# Side-chain changes in a minibinder against an ACB domain-containing protein

The target was an ACB domain-containing protein.

Target sequence: MSDPASTGNSDFIKAAADVKNLATKPNNEELLQLYALFKQSISGDNTSACPGMFDLQGKAKWSAWEKVKGTSKEDAQAQYIALVKQLQGKN

Starting binder sequence: SAEADARVRAIVAHYMRLLAGHLEEGLAAFERGDLAGQIVYYRKVIPIKRRLLRVLRAQPEMTPFLRYTIRELIANIRKDQRNLRRAIREYRQ

Backbone model:
């Protein structure tokens, strides 16, 4: 798993820990957006090969990450933090 | 032939729709680190993929596309089986 500590962003690091304790289970779209922003926050733009034809989870994750291409790491971190806070407020 | 490949594509599309029915359950289990949910997910999808493999192996014409598709499916099933074994091992700890 990619390490959020590598960003040096304490708010982002906290959000990544908090997402595991959400009271309301995120839906499919929210889960994919969380994944995409997390990857963009740490690794930047998706440069990986599209997963194989039978790897449905991998393809869904890959496609979500592809959609946030061009977002800076800092902006992705801010968007991730905002999304986690929004999901926490759904209580 | 092109006709044989079209038939294989239709078969695969049908099974991919069945597998897609489990995508949300799988994504949720992995996001939360839910080992029991991961085990349930793999126990649902592996049999569906094995059934597809049986259907593909029964096709009368072994085209290059069919051979490639079978190889990709076998590799994916093996990956799922390894992940299932890992999840079971970690769950018991």
């Amino acid at each position: 798993m990619s390490d959020p500590a590598s960003t040096g962003n304490s708010d982002f690091i906290k959000a990544a820990a908090d997402v595991k304790n959400l009271a309301t289970k995120p839906n499919n779209e929210e889960l994919l957006q969380l994944y995409a922003l997390f990857k963009q926050s740490i690794s930047g733009d998706n440069t990986s090969a599209c997963p194989g034809m039978f790897d449905l989870q991998g393809k869904a994750k890959w496609s979500a990450w592809e959609k946030v291409k061009g977002t800076s790491k800092e902006d992705a971190q801010a968007q991730y933090i905002a999304l986690v806070k929004q999901l926490q407020g759904k209580n | 032939s092109a006709e044989a490949d079209a038939r294989v594509r239709a078969i695969v599309a049908h099974y991919m729709r069945l597998l897609a029915g489990h995508l949300e359950e799988g994504l949720a289990a992995f996001e939360r680190g839910d080992l029991a949910g991961q085990i349930v997910y793999y126990r649902k999808v592996i049999p569906i993929k094995r059934r597809l493999l049986r259907v593909l192996r029964a096709q009368p014409e072994m085209t290059p596309f069919l051979r490639y598709t079978i190889r990709e499916l076998i590799a994916n099933i093996r990956k799922d089986q390894r992940n299932l074994r890992r999840a079971i091992r970690e769950y018991r700890q």

All structures and changes in binding were computed, not measured.

## Y41M

Y41, in the binder's second helix, lay against target Q57 and hydrogen-bonded to it. With methionine in its place, the binder was predicted to bind worse than the starting design. M41 made no lasting target contact, although binder Y68 now met target M53. Methionine has neither the ring nor the hydroxyl of tyrosine, and losing their hold on Q57 was the likely cost. The starting design remained the running best.

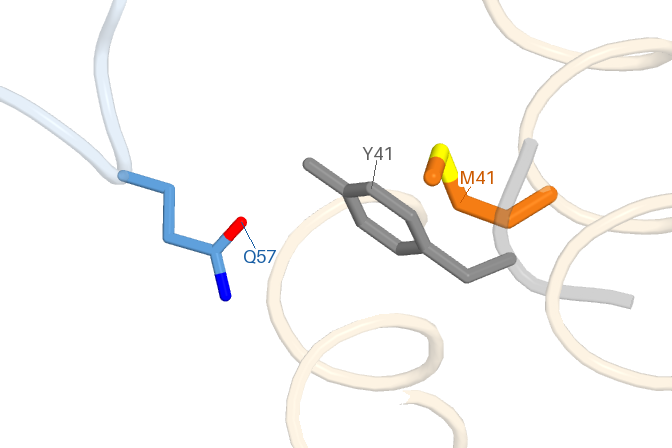
Y41M beside target Q57, with the old side chain gray, the new one orange and the target blue. Here and below, any dashes link polar atoms that lie close in one sampled model; a bond that most other predictions lack is treated as absent in the text.

## R32L

R32, in the binder's first helix, hydrogen-bonded to the backbone of target L22. Bearing R32L, the binder was predicted to bind more strongly, and this variant became the running best. The leucine settled against target K25, P26 and L31, while binder E31 gained contact with target Y35 and a salt bridge to target K61. This largely nonpolar patch probably suited a compact hydrocarbon better than a flexible, charged side chain.

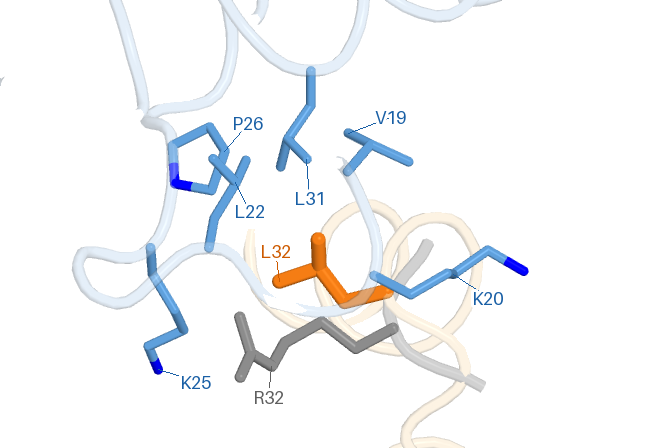
R32L with target V19, K20, L22, K25, P26 and L31.

## F30S

Serine replaced F30, a first-helix residue whose ring rested on target Q57. The edited binder was expected to bind more strongly, and the change was carried forward. S30 hydrogen-bonded to target K61, and binder V12 regained contact with target F54. Meanwhile, binder L19 lost its packing against target L56, and binder Y41 its hydrogen bond to Q57. A small hydroxyl group may have matched these polar neighbours better than a bulky ring.

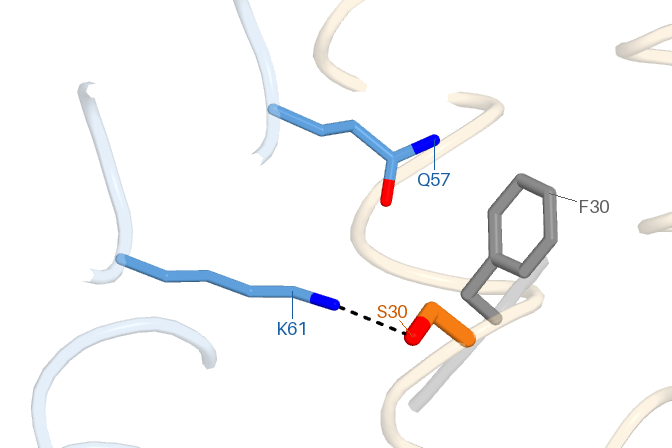
F30S with target Q57 and K61.

## E31V

Binder E31, next along the helix, touched target Y35 and paired with target K61. After E31V, predicted binding improved, giving a new running best. Valine exchanged those contacts for packing against target L31 and L34. Covering the leucines plausibly outweighed the salt bridge, since surface charges are already well satisfied by water.

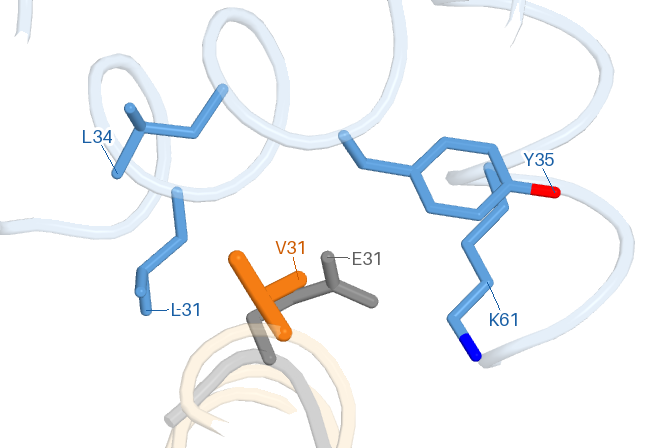
E31V with target L31, L34, Y35 and K61.

## E24P

Proline was placed at first-helix E24, which lay against target N28. Relative to the running best, computed affinity was neither clearly raised nor lowered, and the change was not kept. P24 still touched N28. Proline usually strains a helix, and the contacts did not explain why it was tolerated here.

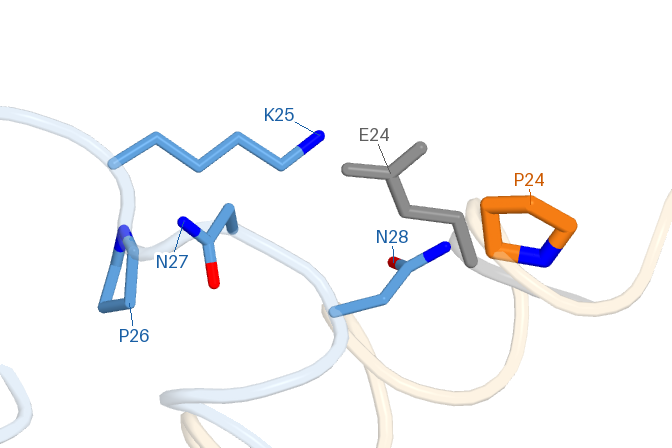
E24P with target K25, P26, N27 and N28.

## Y68R

Y68, in the binder's third helix, only grazed target M53. Compared with the running best, the Y68R variant ranked about equally for predicted binding and was set aside. Arginine found no stable partner on the target, suggesting a peripheral position with little to lose.

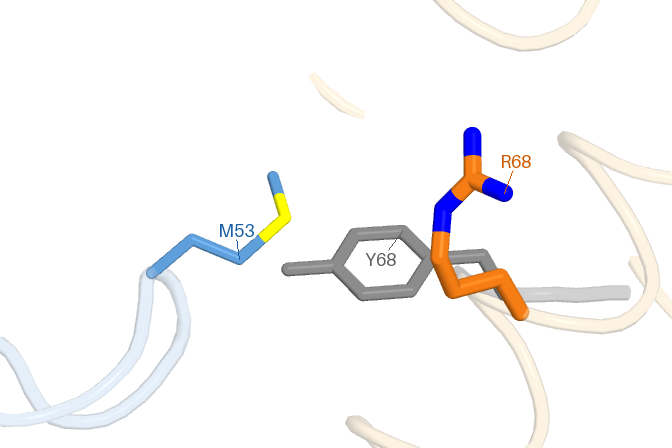
Y68R with target M53.

## E24Q

Binder E24, in contact with target N28, was changed to its neutral amide counterpart. With E24Q, the binder was predicted to bind about equally well, so glutamate stayed. Glutamine preserved the contact, as proline had, and together these variants suggested that the negative charge contributed little.

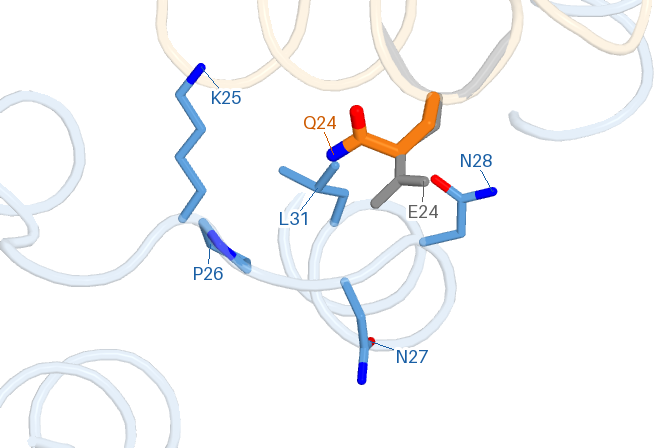
E24Q with target K25, P26, N27, N28 and L31.

## V12M

V12, in the binder's first helix, leaned on target F54. Carrying V12M, the binder had essentially unchanged predicted strength, and valine was retained. Methionine also reached F54, and binder Y68 moved into contact with target M53. The longer side chain apparently added little to what valine supplied.

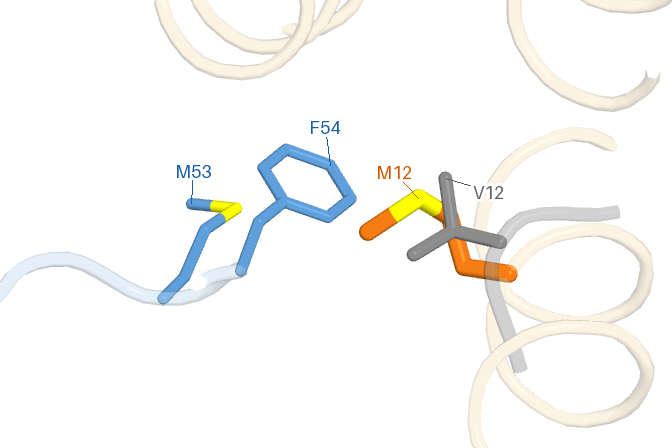
V12M with target M53 and F54.

## E72R

E72R reversed the charge of a third-helix residue that flanked target F54. So edited, the binder was expected to bind about as strongly as before, and the running best stood. R72 touched both target M53 and F54, and binder K49 gained a hydrogen bond to the F54 backbone. Tolerance of either charge suggested that the contact relied on the side chain's hydrocarbon stem.

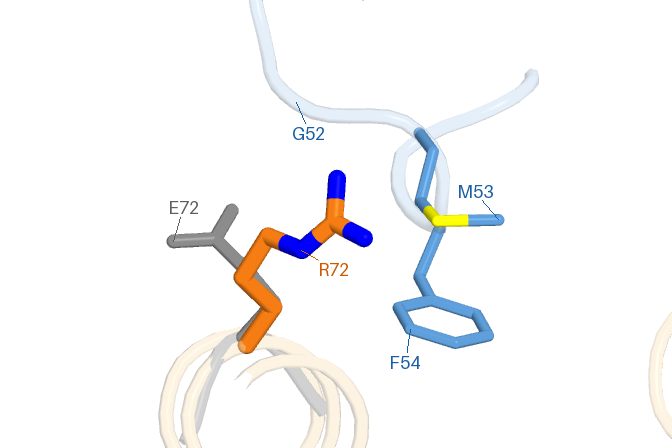
E72R with target G52, M53 and F54.

## E72I

The same binder glutamate beside target F54 was replaced with nonpolar isoleucine. Modelled binding after E72I was about unchanged, and the change was dropped. Like arginine, isoleucine reached target M53 and F54, again with a hydrogen bond from binder K49 to the F54 backbone. These added interactions seemed to bring little net benefit.

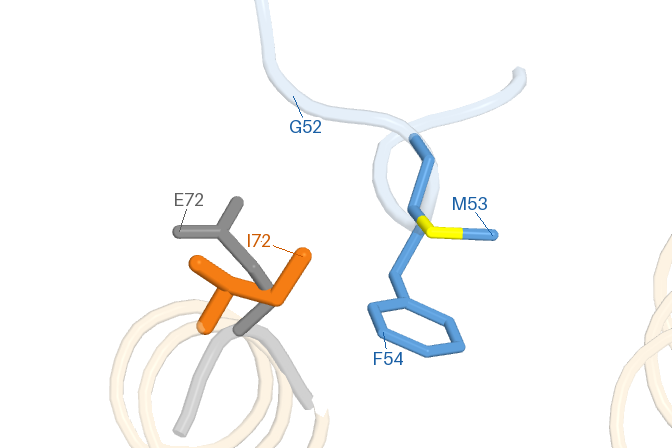
E72I with target G52, M53 and F54.

## L73Y

Tyrosine replaced L73, a third-helix leucine packed against target F54. Predicted affinity was lowered relative to the running best, so leucine stayed. Y73 still touched F54, but binder L52 no longer did. The larger, more polar side chain probably disturbed the fit of neighbouring residues around the target's ring.

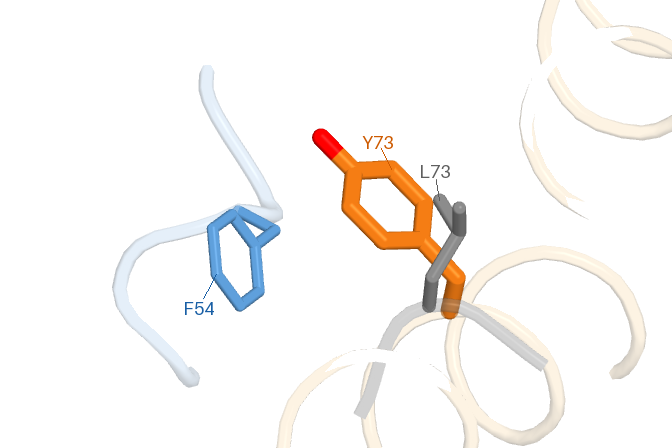
L73Y with target F54.

## T69I

Binder T69, a helical turn earlier, also bordered target F54. The T69I variant ranked roughly level with the running best for predicted binding and was not adopted. Isoleucine kept that contact and added target M53. Both side chains branch close to the backbone, so a similar shape may have served with or without the hydroxyl.

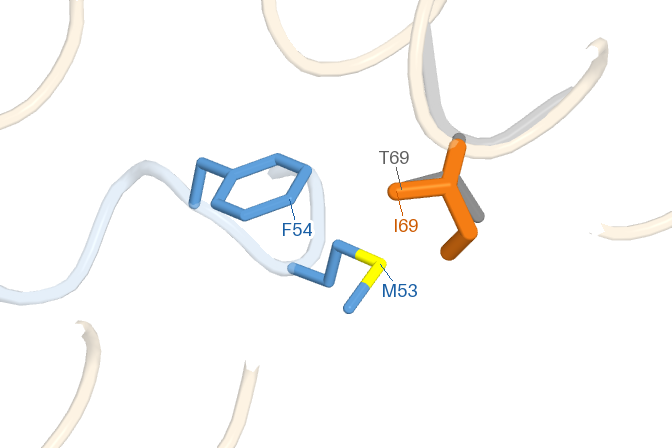
T69I with target M53 and F54.

## L19F

First-helix L19 made only glancing contact with target L56 in the running best. With phenylalanine there, the binder was predicted to bind about as well, and leucine was kept. F19 packed more fully against L56, but the contacts did not reveal why this brought no gain.

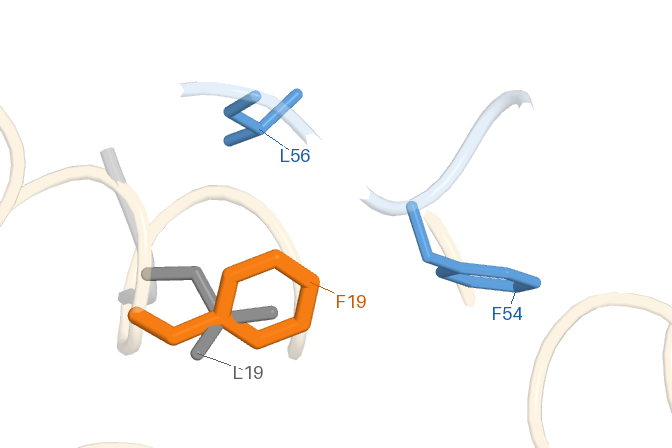
L19F with target F54 and L56.

## T69W

Binder T69, adjoining target F54, was changed to the much larger tryptophan. Bearing T69W, the binder showed about the same computed binding strength, leaving the running best in place. W69 lay against target M53 instead of F54, and binder N76 picked up target D55. Together with T69I, this suggested an open position where contact with M53 earned little.

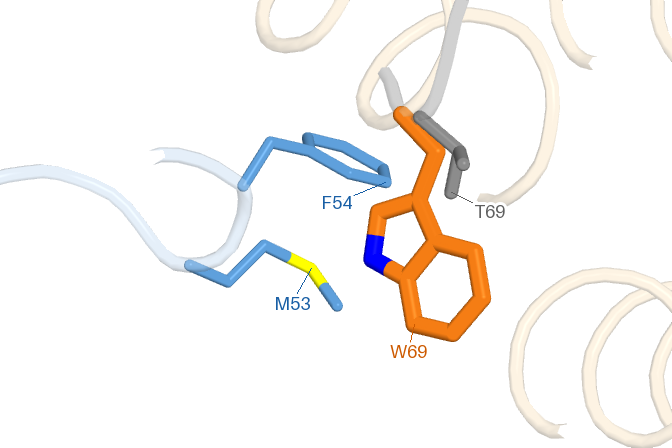
T69W with target M53 and F54.

## N76Y

N76, in the binder's third helix, sat against target F54. Edited by N76Y, the binder was expected to bind about as strongly, and the change was not carried forward. Tyrosine touched target G52, F54 and D55 and hydrogen-bonded to the G52 backbone, while binder K49 bonded to the F54 backbone. The new hydrogen bonds may merely have replaced those the target loop made with water.

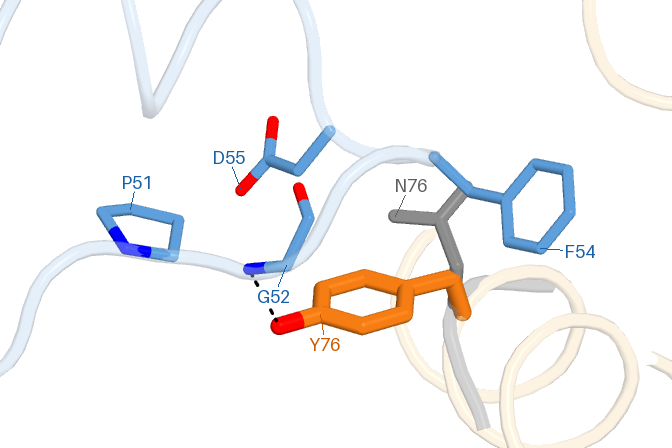
N76Y with target P51, G52, F54 and D55.

## G26L

G26, in the binder's first helix, scarcely brushed target Q57. After G26L, predicted binding was greatly reduced, and glycine was retained. The leucine pressed against Q57, and binder L27 gained contacts with target N28 and L31. Having no side chain probably let glycine bring the helix close to the target, whereas leucine may have forced a poorer fit despite the added contacts.

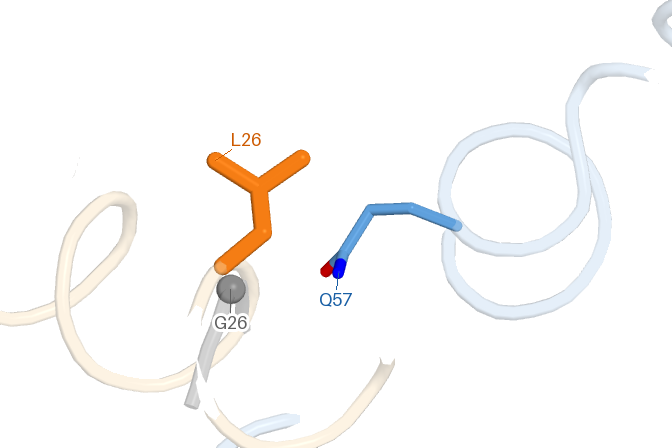
G26L with target Q57.

## L52F

Phenylalanine replaced L52, which reached target F54 from the binder's second helix. Computed affinity neither rose nor fell appreciably against the running best, so the change was left out. F52 maintained the contact, but binder V12 lost its own with F54. The larger ring may simply have traded one packing interaction for another.

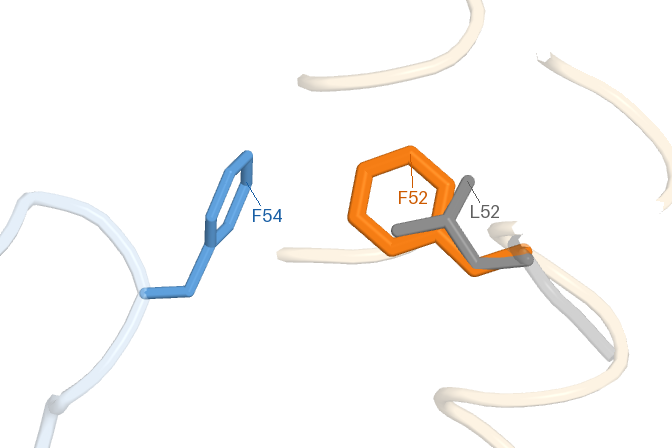
L52F with target F54.

## R32L/F30S/E31V

The overall best design carried R32L/F30S/E31V. It was predicted to bind far better than the starting design, and its interface was modelled with confidence.

Final binder sequence: SAEADARVRAIVAHYMRLLAGHLEEGLAASVLGDLAGQIVYYRKVIPIKRRLLRVLRAQPEMTPFLRYTIRELIANIRKDQRNLRRAIREYRQ

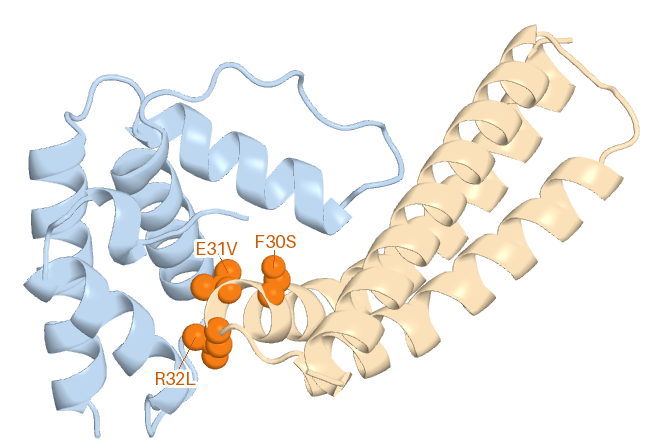
The final complex, with the target pale blue, the binder pale orange and the R32L/F30S/E31V side chains as orange spheres.

## What the target asked of a binder

Along the binder's first helix, the predictions favored a small polar residue followed by aliphatic ones. In the final model, S30 hydrogen-bonded to target Q57 and K61, V31 covered target L31 and L34, and binder L32 met target V19, P26 and L31. Nonpolar side chains continued this face, with binder M16 on target F54 and L56, binder L23 on target L56 and Q57, and binder L27 on target L32, Q57 and K61.

The other focus was the target's loop residue F54, surrounded by binder V12, M16, L52, T69, E72, L73 and N76, beside a salt bridge from binder K79 to target D55. Leucine was favored over tyrosine at binder position 73. Positions 12, 52, 69, 72 and 76 accepted the replacements tried without predicted gain, as did 19, 24 and 68, so extra contacts alone were a poor guide.

The predictions argued most strongly against bulk at binder G26, judging from leucine, and also against crowding target F54 from position 73. Binder Y41 was preferred to methionine in the starting design, although it was no longer a steady contact in the final one.